Designing a small binder for a Paraburkholderia YD repeat protein

The target is a YD repeat-containing protein from Paraburkholderia, and the 87 residues used here may be just one domain of it. The binding site is a surface of beta strands and adjoining loops, where nonpolar side chains sit among polar and charged ones.

Target sequence: MNVSNIPPAPNTYANGQKQVQFNPSGAGGQAGQYIYYDEDGKKILSQNKSANGHVGFELDYRKDGTIFSSTITGADNVDKTMIYGSK

The starting binder is a helical miniprotein of 65 residues: SDLPVPLSPLERNIFRMMKELLAQAPPSERREILAKLYEYMKRNLKNERAVRAIRDYLYRRYVAQ

The two are predicted to dock like this:
């Protein structure tokens, strides 16, 4: 697993781990799901992003991979966040 | 894995996130969380048949245990 003298691929860490995964929504452009990872391959953030860049549904993760919080934008355009206890 | 309706890429992305959320949520909170997720889907997804199929699956799998 030696990556000598080759720059890392876009959206990857020097160790080869993916920094972000994009799952397009099919609407073109940048709309879709974005999953962000740390250098150990654990998810830190997952977002559903619309064409204008707005994030309407987001999950934030703890280092152990469990969900810390969810945020959903309501009809009033106000974000509502729910925080989950660790066990 | 089989909803009675095929899902678009957008619907699949949202479905995966909702499954992950409900699977980790405390059982006592899942009904309220699903209600909020259903309202989100009604606002953001146009295919009502897909919305109902997702809601029904999530209810059976995570709420009605």
């Amino acid at each position: 697993m030696n990556v000598s003298n080759i720059p890392p691929a876009p959206n990857t860490y020097a160790n080869g781990q993916k920094q972000v995964q994009f799952n397009p929504s099919g609407a073109g452009g940048q709309a879709g799901q974005y999953i962000y990872y740390d250098e150990d391959g654990k998810k830190i953030l997952s977002q559903n992003k619309s064409a204008n860049g707005h994030v309407g549904f987001e999950l934030d993760y703890r280092k152990d991979g469990t969900i810390f919080s969810s945020t959903i934008t309501g009809a009033d355009n106000v974000d509502k966040t729910m925080i989950y206890g660790s066990k | 894995s089989d909803l009675p309706v095929p899902l678009s890429p957008l619907e699949r992305n949202i479905f995966r996130m909702m499954k992950e959320l409900l699977a980790q949520a405390p059982p006592s909170e899942r009904r309220e969380i699903l209600a909020k997720l259903y309202e989100y889907m009604k606002r953001n997804l146009k295919n009502e048949r897909a919305v109902r199929a997702i809601r029904d699956y999530l209810y059976r799998r995570y709420v009605a245990q």

Its first helix runs from the target's S25 past Q33, F57 and L59 to Y61 and I67. Its second lies against the target's F57, I72, M82 and Y84. Every structure and outcome here is computed rather than measured. Each design builds on the best design so far and is compared with it.

Problem: Binder R43, in the second helix, hydrogen bonds to the backbone of target T73 and rests against G74 and A75. Is R43→W predicted to weaken or strengthen the grip?

Solution: Neither, the predicted grip is essentially unchanged. The binder settles into a different pose, with tryptophan hydrogen bonding to target D79. The new arrangement may make up for the lost arginine contacts, but the starting design stays.

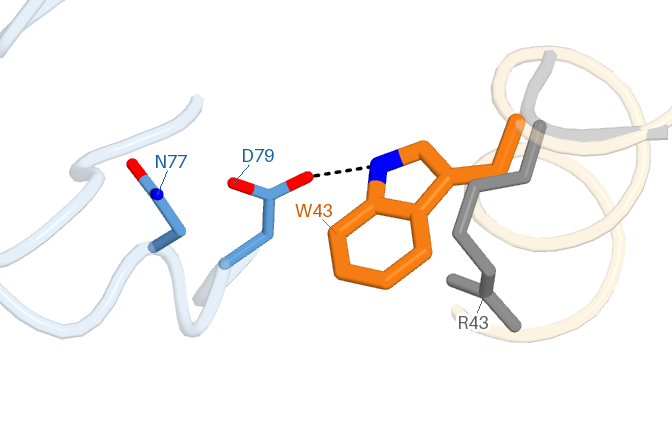
R43→W near target N77 and D79, with the old binder laid onto the new pose, the old side chain gray, the new one orange and target residues blue. In every panel, a dashed line is a polar contact in that particular model; only those that persist from model to model count as bonds in the text.

Problem: In the first helix, binder R16 hydrogen bonds to target Q33. Binder E20 forms a salt bridge with target K43 and both touches and hydrogen bonds to Y61. Predict the effect of R16→K/E20→P on complex formation.

Solution: Complex formation is predicted to be strongly disfavored, and no reliable pose emerges. Proline removes the negative charge and tends to disrupt helices, which makes it the likelier culprit, though the shorter lysine could contribute.

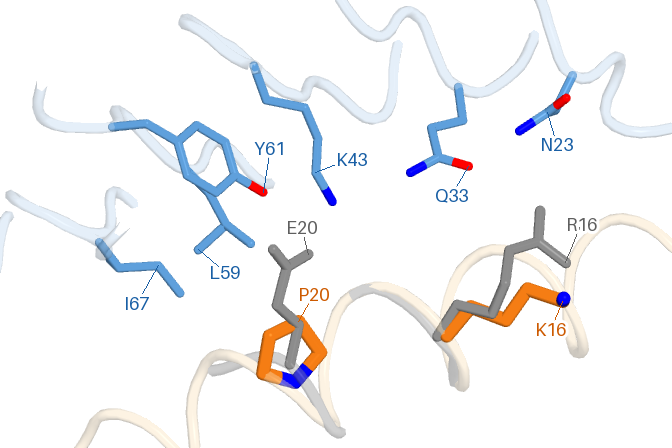
R16→K/E20→P laid onto the earlier pose, near target Q33, K43 and Y61.

Problem: Would E20→F, which puts an aromatic ring in place of the glutamate that meets target K43 and Y61, strengthen the modelled grip?

Solution: No, the modelled grip is far weaker, with no dependable placement for the binder. Phenylalanine could in principle stack with tyrosine, but it offers neither a salt bridge nor a side-chain hydrogen bond. This spot appears to need those polar interactions.

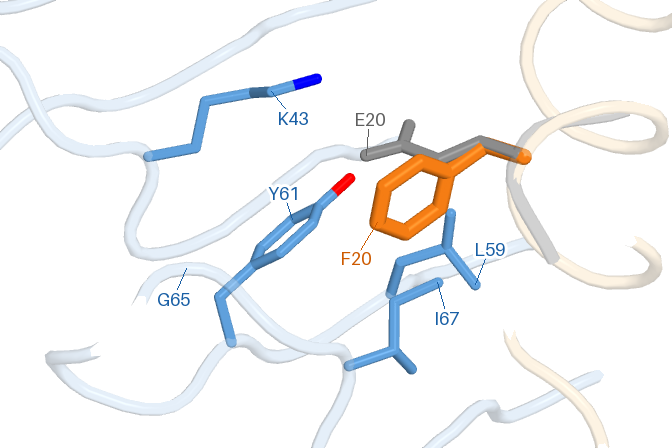
E20→F laid onto the earlier pose, near target K43, Y61 and I67.

Problem: Binder L10, early in the first helix, leans on target S25, and their backbones share a hydrogen bond. Binder N47, in a loop, makes no lasting target contact. Does L10→H/N47→D loosen or tighten the predicted grip?

Solution: It tightens it in the prediction, and this becomes the best design so far. Histidine keeps the same contacts with S25, and aspartate stays clear of the target. The contacts do not explain the gain, and neither change can take the credit alone.

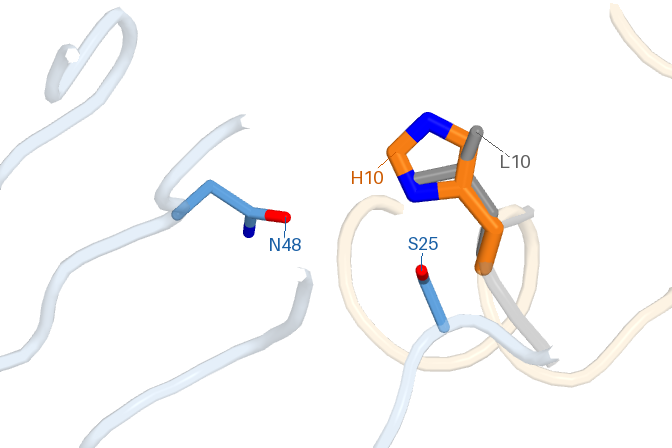
L10→H beside target S25 and N48.

Problem: Binder H10 sits against target S25, E20 meets K43, Y61 and I67, and E29 in the second helix grazes Y84. What should H10→I/E20→K/E29→Q do to complex formation?

Solution: It is predicted to be heavily disfavored, and the binder finds no convincing pose. Lysine at position 20 would face another positive charge in target K43. That is a plausible cause, although the other changes cannot be cleared.

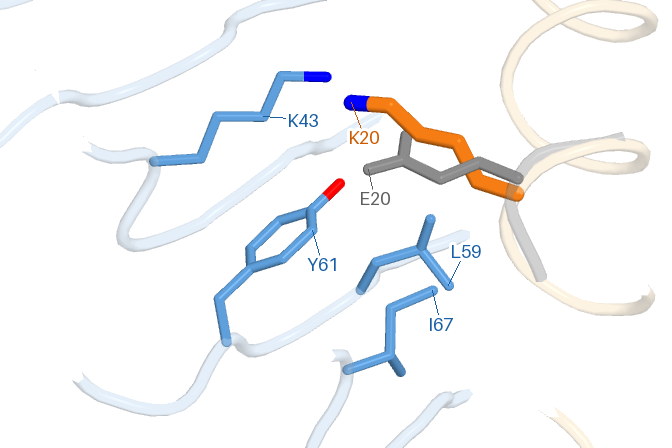
E20→K laid onto the earlier pose, near target K43, Y61 and I67.

Problem: Would E20→R by itself, again replacing the binder's partner for target K43 and Y61, be expected to strengthen binding?

Solution: No, predicted binding is much weaker, and the pose is uncertain. Arginine is long and donates hydrogen bonds well, but it cannot form a salt bridge with lysine. Since neutral phenylalanine also fares badly, losing the carboxylate probably matters beyond any charge repulsion.

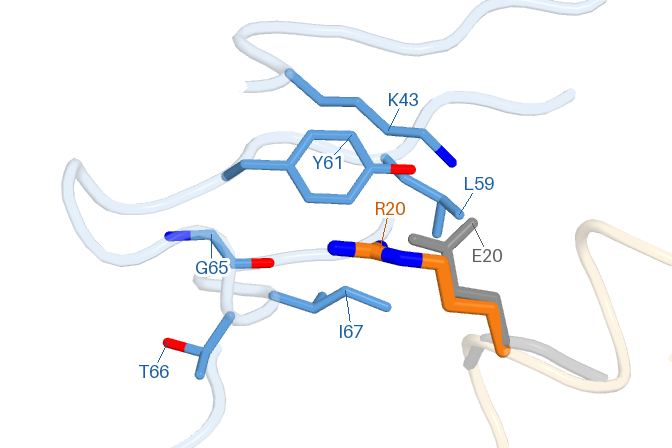
E20→R laid onto the earlier pose, near target K43, Y61 and I67.

Problem: Binder M18, in the first helix, lies against target F57. Is M18→A predicted to weaken or strengthen the hold?

Solution: It strengthens the predicted hold and is carried forward. Alanine only brushes F57, while neighboring binder M17 gains a contact with target N48. A small, helix-friendly residue may let the helix seat more comfortably, which could be worth more than the contact given up.

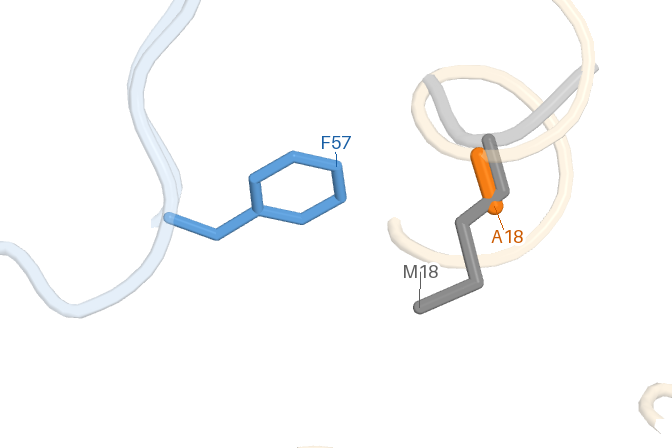
M18→A beside target F57.

Problem: Binder N13, in the first helix, hydrogen bonds to the backbone of target N23 and touches Q33. Predict how N13→F affects complex formation.

Solution: Complex formation is predicted to suffer badly. The ring rests on N23 and Q33 but cannot make asparagine's hydrogen bond. Binder H10 also loses its backbone bond to S25, R16 its bond to Q33, and M17 its contact with Q33. The extra bulk probably pries this stretch of helix away.

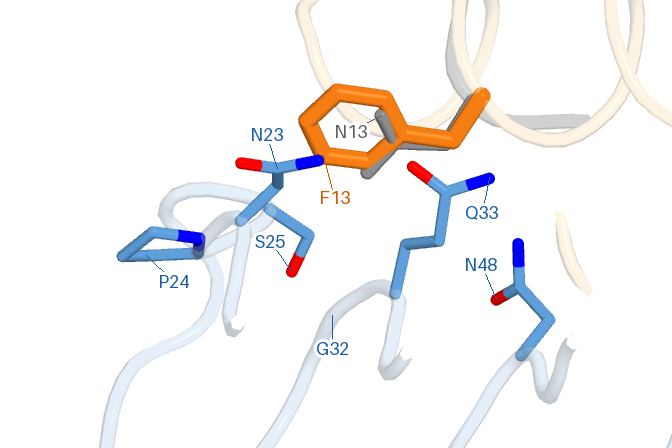
N13→F among target N23, S25 and Q33.

Problem: Binder Y38, in the second helix, has no consistent target contact, while R43 meets target T73, G74 and A75. Would Y38→G/R43→K improve the modelled grip?

Solution: No, the modelled grip weakens sharply, leaving no trustworthy pose. Glycine can loosen a helix, and lysine has fewer ways to hydrogen bond than arginine, but this design cannot show whether either effect is responsible.

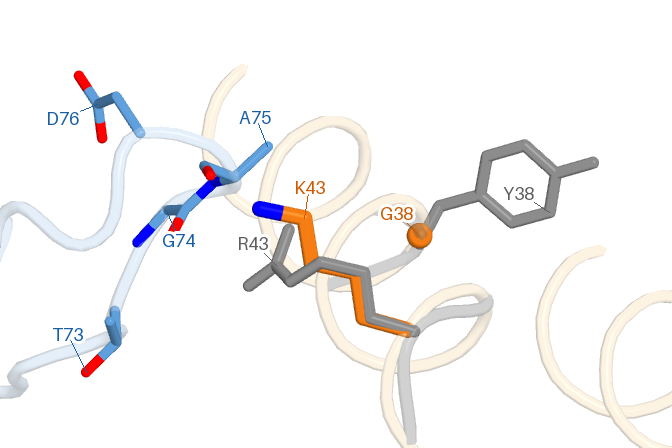
Y38→G/R43→K laid onto the earlier pose, near target T73, G74 and A75.

Problem: Binder M17 reaches from the first helix to target Q33, S46, Q47, N48, F57 and L59. Does M17→S weaken or strengthen predicted binding?

Solution: Neither, predicted binding is about the same, and the change is not kept. Serine hydrogen bonds to Q33 and N48 and still touches F57, while binder K36 gains a contact with M82. This patch has both polar and nonpolar groups, so hydrogen bonds can apparently substitute for much of methionine's packing.

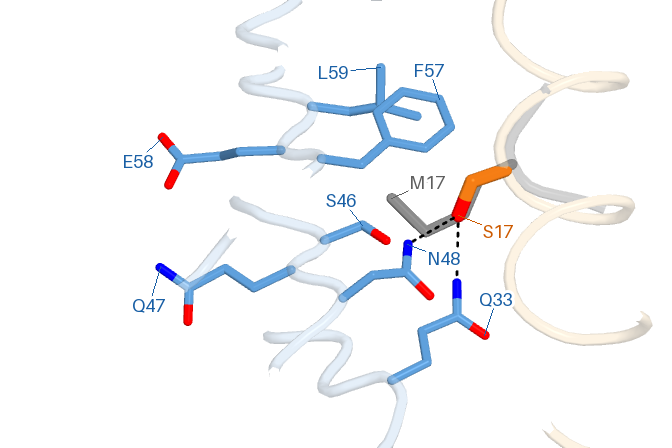
M17→S among target Q33, N48, F57 and L59.

Problem: Binder L21, in the first helix, nestles among target F57, L59, I67, S70 and Y84. Binder A18 lightly touches F57, and E29 lightly touches M82. What is the expected effect of A18→V/L21→K/E29→M on complex formation?

Solution: It is predicted to be strongly disfavored, with no settled pose. Burying lysine's charge in a mostly hydrophobic patch is the likeliest cause. Valine is also a poorer helix former than alanine, so the blame may be shared.

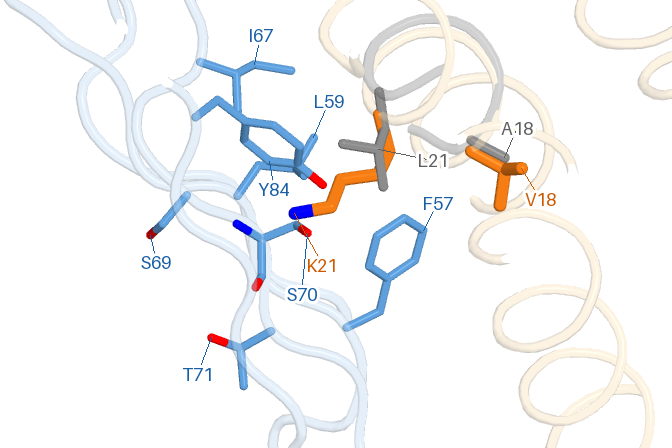
A18→V/L21→K laid onto the earlier pose, near target F57, L59, I67 and Y84.

Problem: Binder H10 contacts target S25, K36 in the second helix lies against K80, and R43 meets T73, G74 and A75. Would H10→Q/K36→A/R43→K give a stronger predicted grip?

Solution: No, predicted binding stays roughly where it was, and the best design so far stands. Glutamine keeps the S25 contacts, and alanine touches target I72. The binder's new lysine hydrogen bonds to N77 and the backbone of G74, suggesting that it can stand in for arginine in this setting.

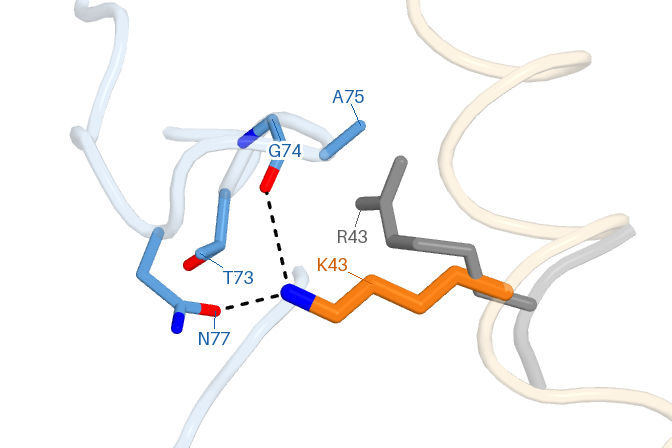
R43→K beside target T73, G74, A75 and N77.

Problem: Binder E20 pairs with target K43 and Y61, and Q24, in the same helix, touches I67 and hydrogen bonds to its backbone. Binder Y40, in the second helix, covers G56, F57 and I72. Is E20→Y/Q24→F/Y40→S expected to weaken or strengthen the grip?

Solution: It greatly weakens the predicted grip, and no pose is well supported. The changes remove a carboxylate, a hydrogen-bonding amide and a broad aromatic surface. Losing E20 could be enough, so this says little about the other positions individually.

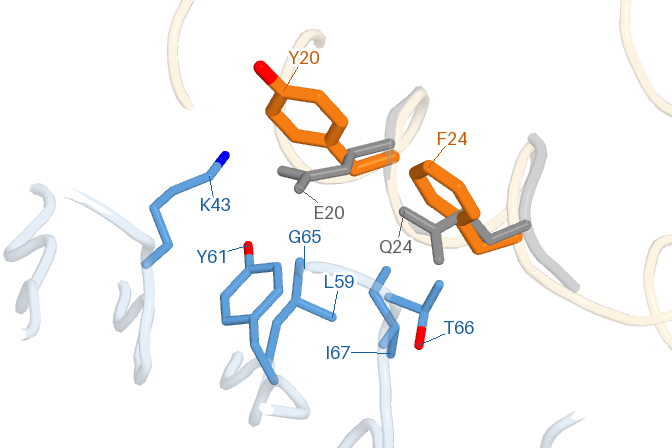
E20→Y/Q24→F laid onto the earlier pose, near target K43, Y61 and I67.

Problem: Binder R43 bonds to the backbone of target T73 beside G74 and A75, while R55, in the third helix, makes no regular target contact. Predict the outcome of R43→K/R55→M for complex formation.

Solution: Complex formation is predicted to be much less favorable. The pose shifts, and neither new residue keeps in touch with the target. Because lysine was accommodated with H10→Q/K36→A, its effect may depend on the accompanying changes, or R55 may matter indirectly.

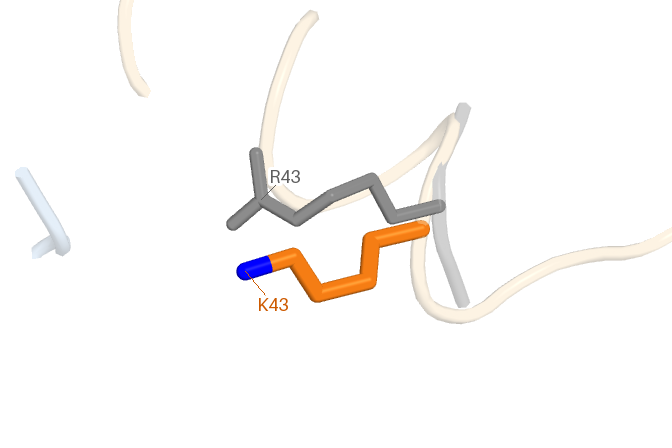
R43→K with the old binder laid onto the new pose, and no target residue near enough to draw.

Problem: Binder H10 rests on target S25 and bonds to it backbone to backbone. Would H10→Q alone strengthen computed binding?

Solution: No, computed binding hardly moves, so histidine stays. Glutamine preserves the same contacts. Leucine made them too, as might be expected when the hydrogen bond belongs to the backbone.

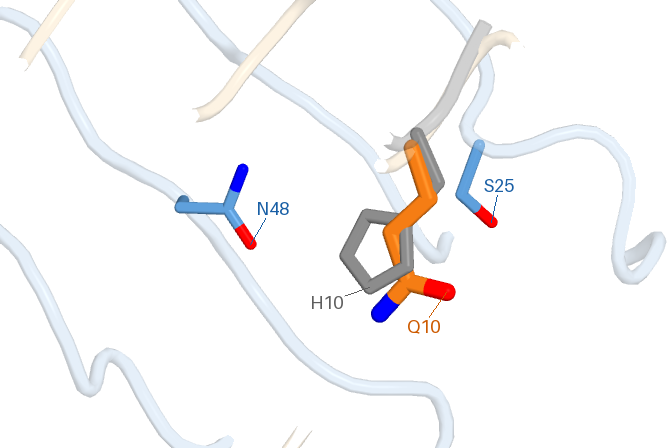
H10→Q beside target S25 and N48.

Problem: Binder K36 lies against target K80, while binder Y38 and the third helix's Y57 have no persistent target contacts. Does K36→S/Y38→G/Y57→F weaken or strengthen the predicted grip?

Solution: It strengthens the predicted grip, and all three changes are kept. Serine skims target I72 and K80, and the other new residues stay off the interface. Binder E32 now forms a salt bridge with K80 and touches M82. Removing a positive neighbor may free K80 for that pairing, though the earlier design containing K36→A showed no gain, and no change here is isolated. The result also shows that Y38→G can be tolerated, despite its poor showing with R43→K.

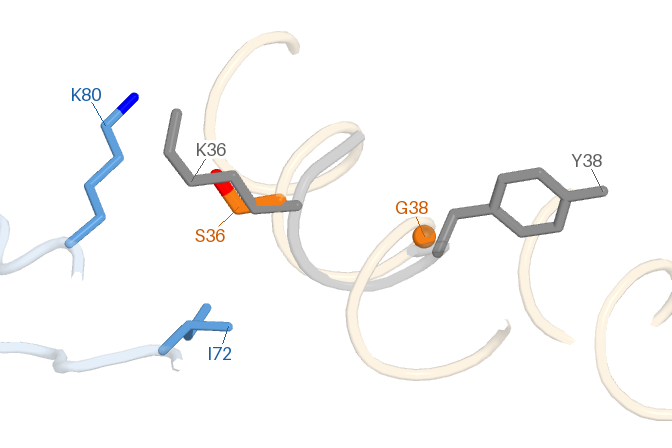
K36→S/Y38→G, with target I72 and K80.

That design is the best overall. It carries L10→H/M18→A/K36→S/Y38→G/N47→D/Y57→F, has a confidently modelled interface, and is predicted to bind far better than the start.

Final sequence: SDLPVPLSPHERNIFRMAKELLAQAPPSERREILASLGEYMKRNLKDERAVRAIRDFLYRRYVAQ

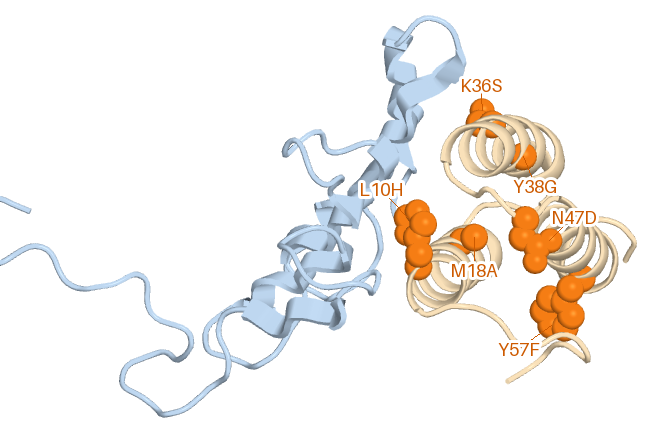
The final complex, with the target pale blue, the binder pale orange and the side chains that differ from the start as orange spheres.

The predictions favor a binder with a hydrophobic center and well-placed polar anchors. The clearest preference is glutamate at binder position 20, facing target K43 and Y61, with a small hydrogen-bonding residue such as asparagine at 13 for the N23 backbone. Between them, R16 bonds to target Q33. Binder L21, I33, L37 and Y40 cover the patch around target F57, L59, I72 and Y84, and Q24 bonds to the backbone of I67, although none of these is tested alone.

Elsewhere, the predictions prefer alanine to methionine at binder position 18, accept methionine or serine at 17, and accept histidine or glutamine at 10. The best design sets an acidic E32 and a small residue at 36 opposite target K80, and keeps R43 at the T73 to N77 edge, where lysine gives mixed results. They argue against aromatic or positive residues at 20 and a bulky ring at 13 and, less directly, against proline in the first helix or a buried charge at 21.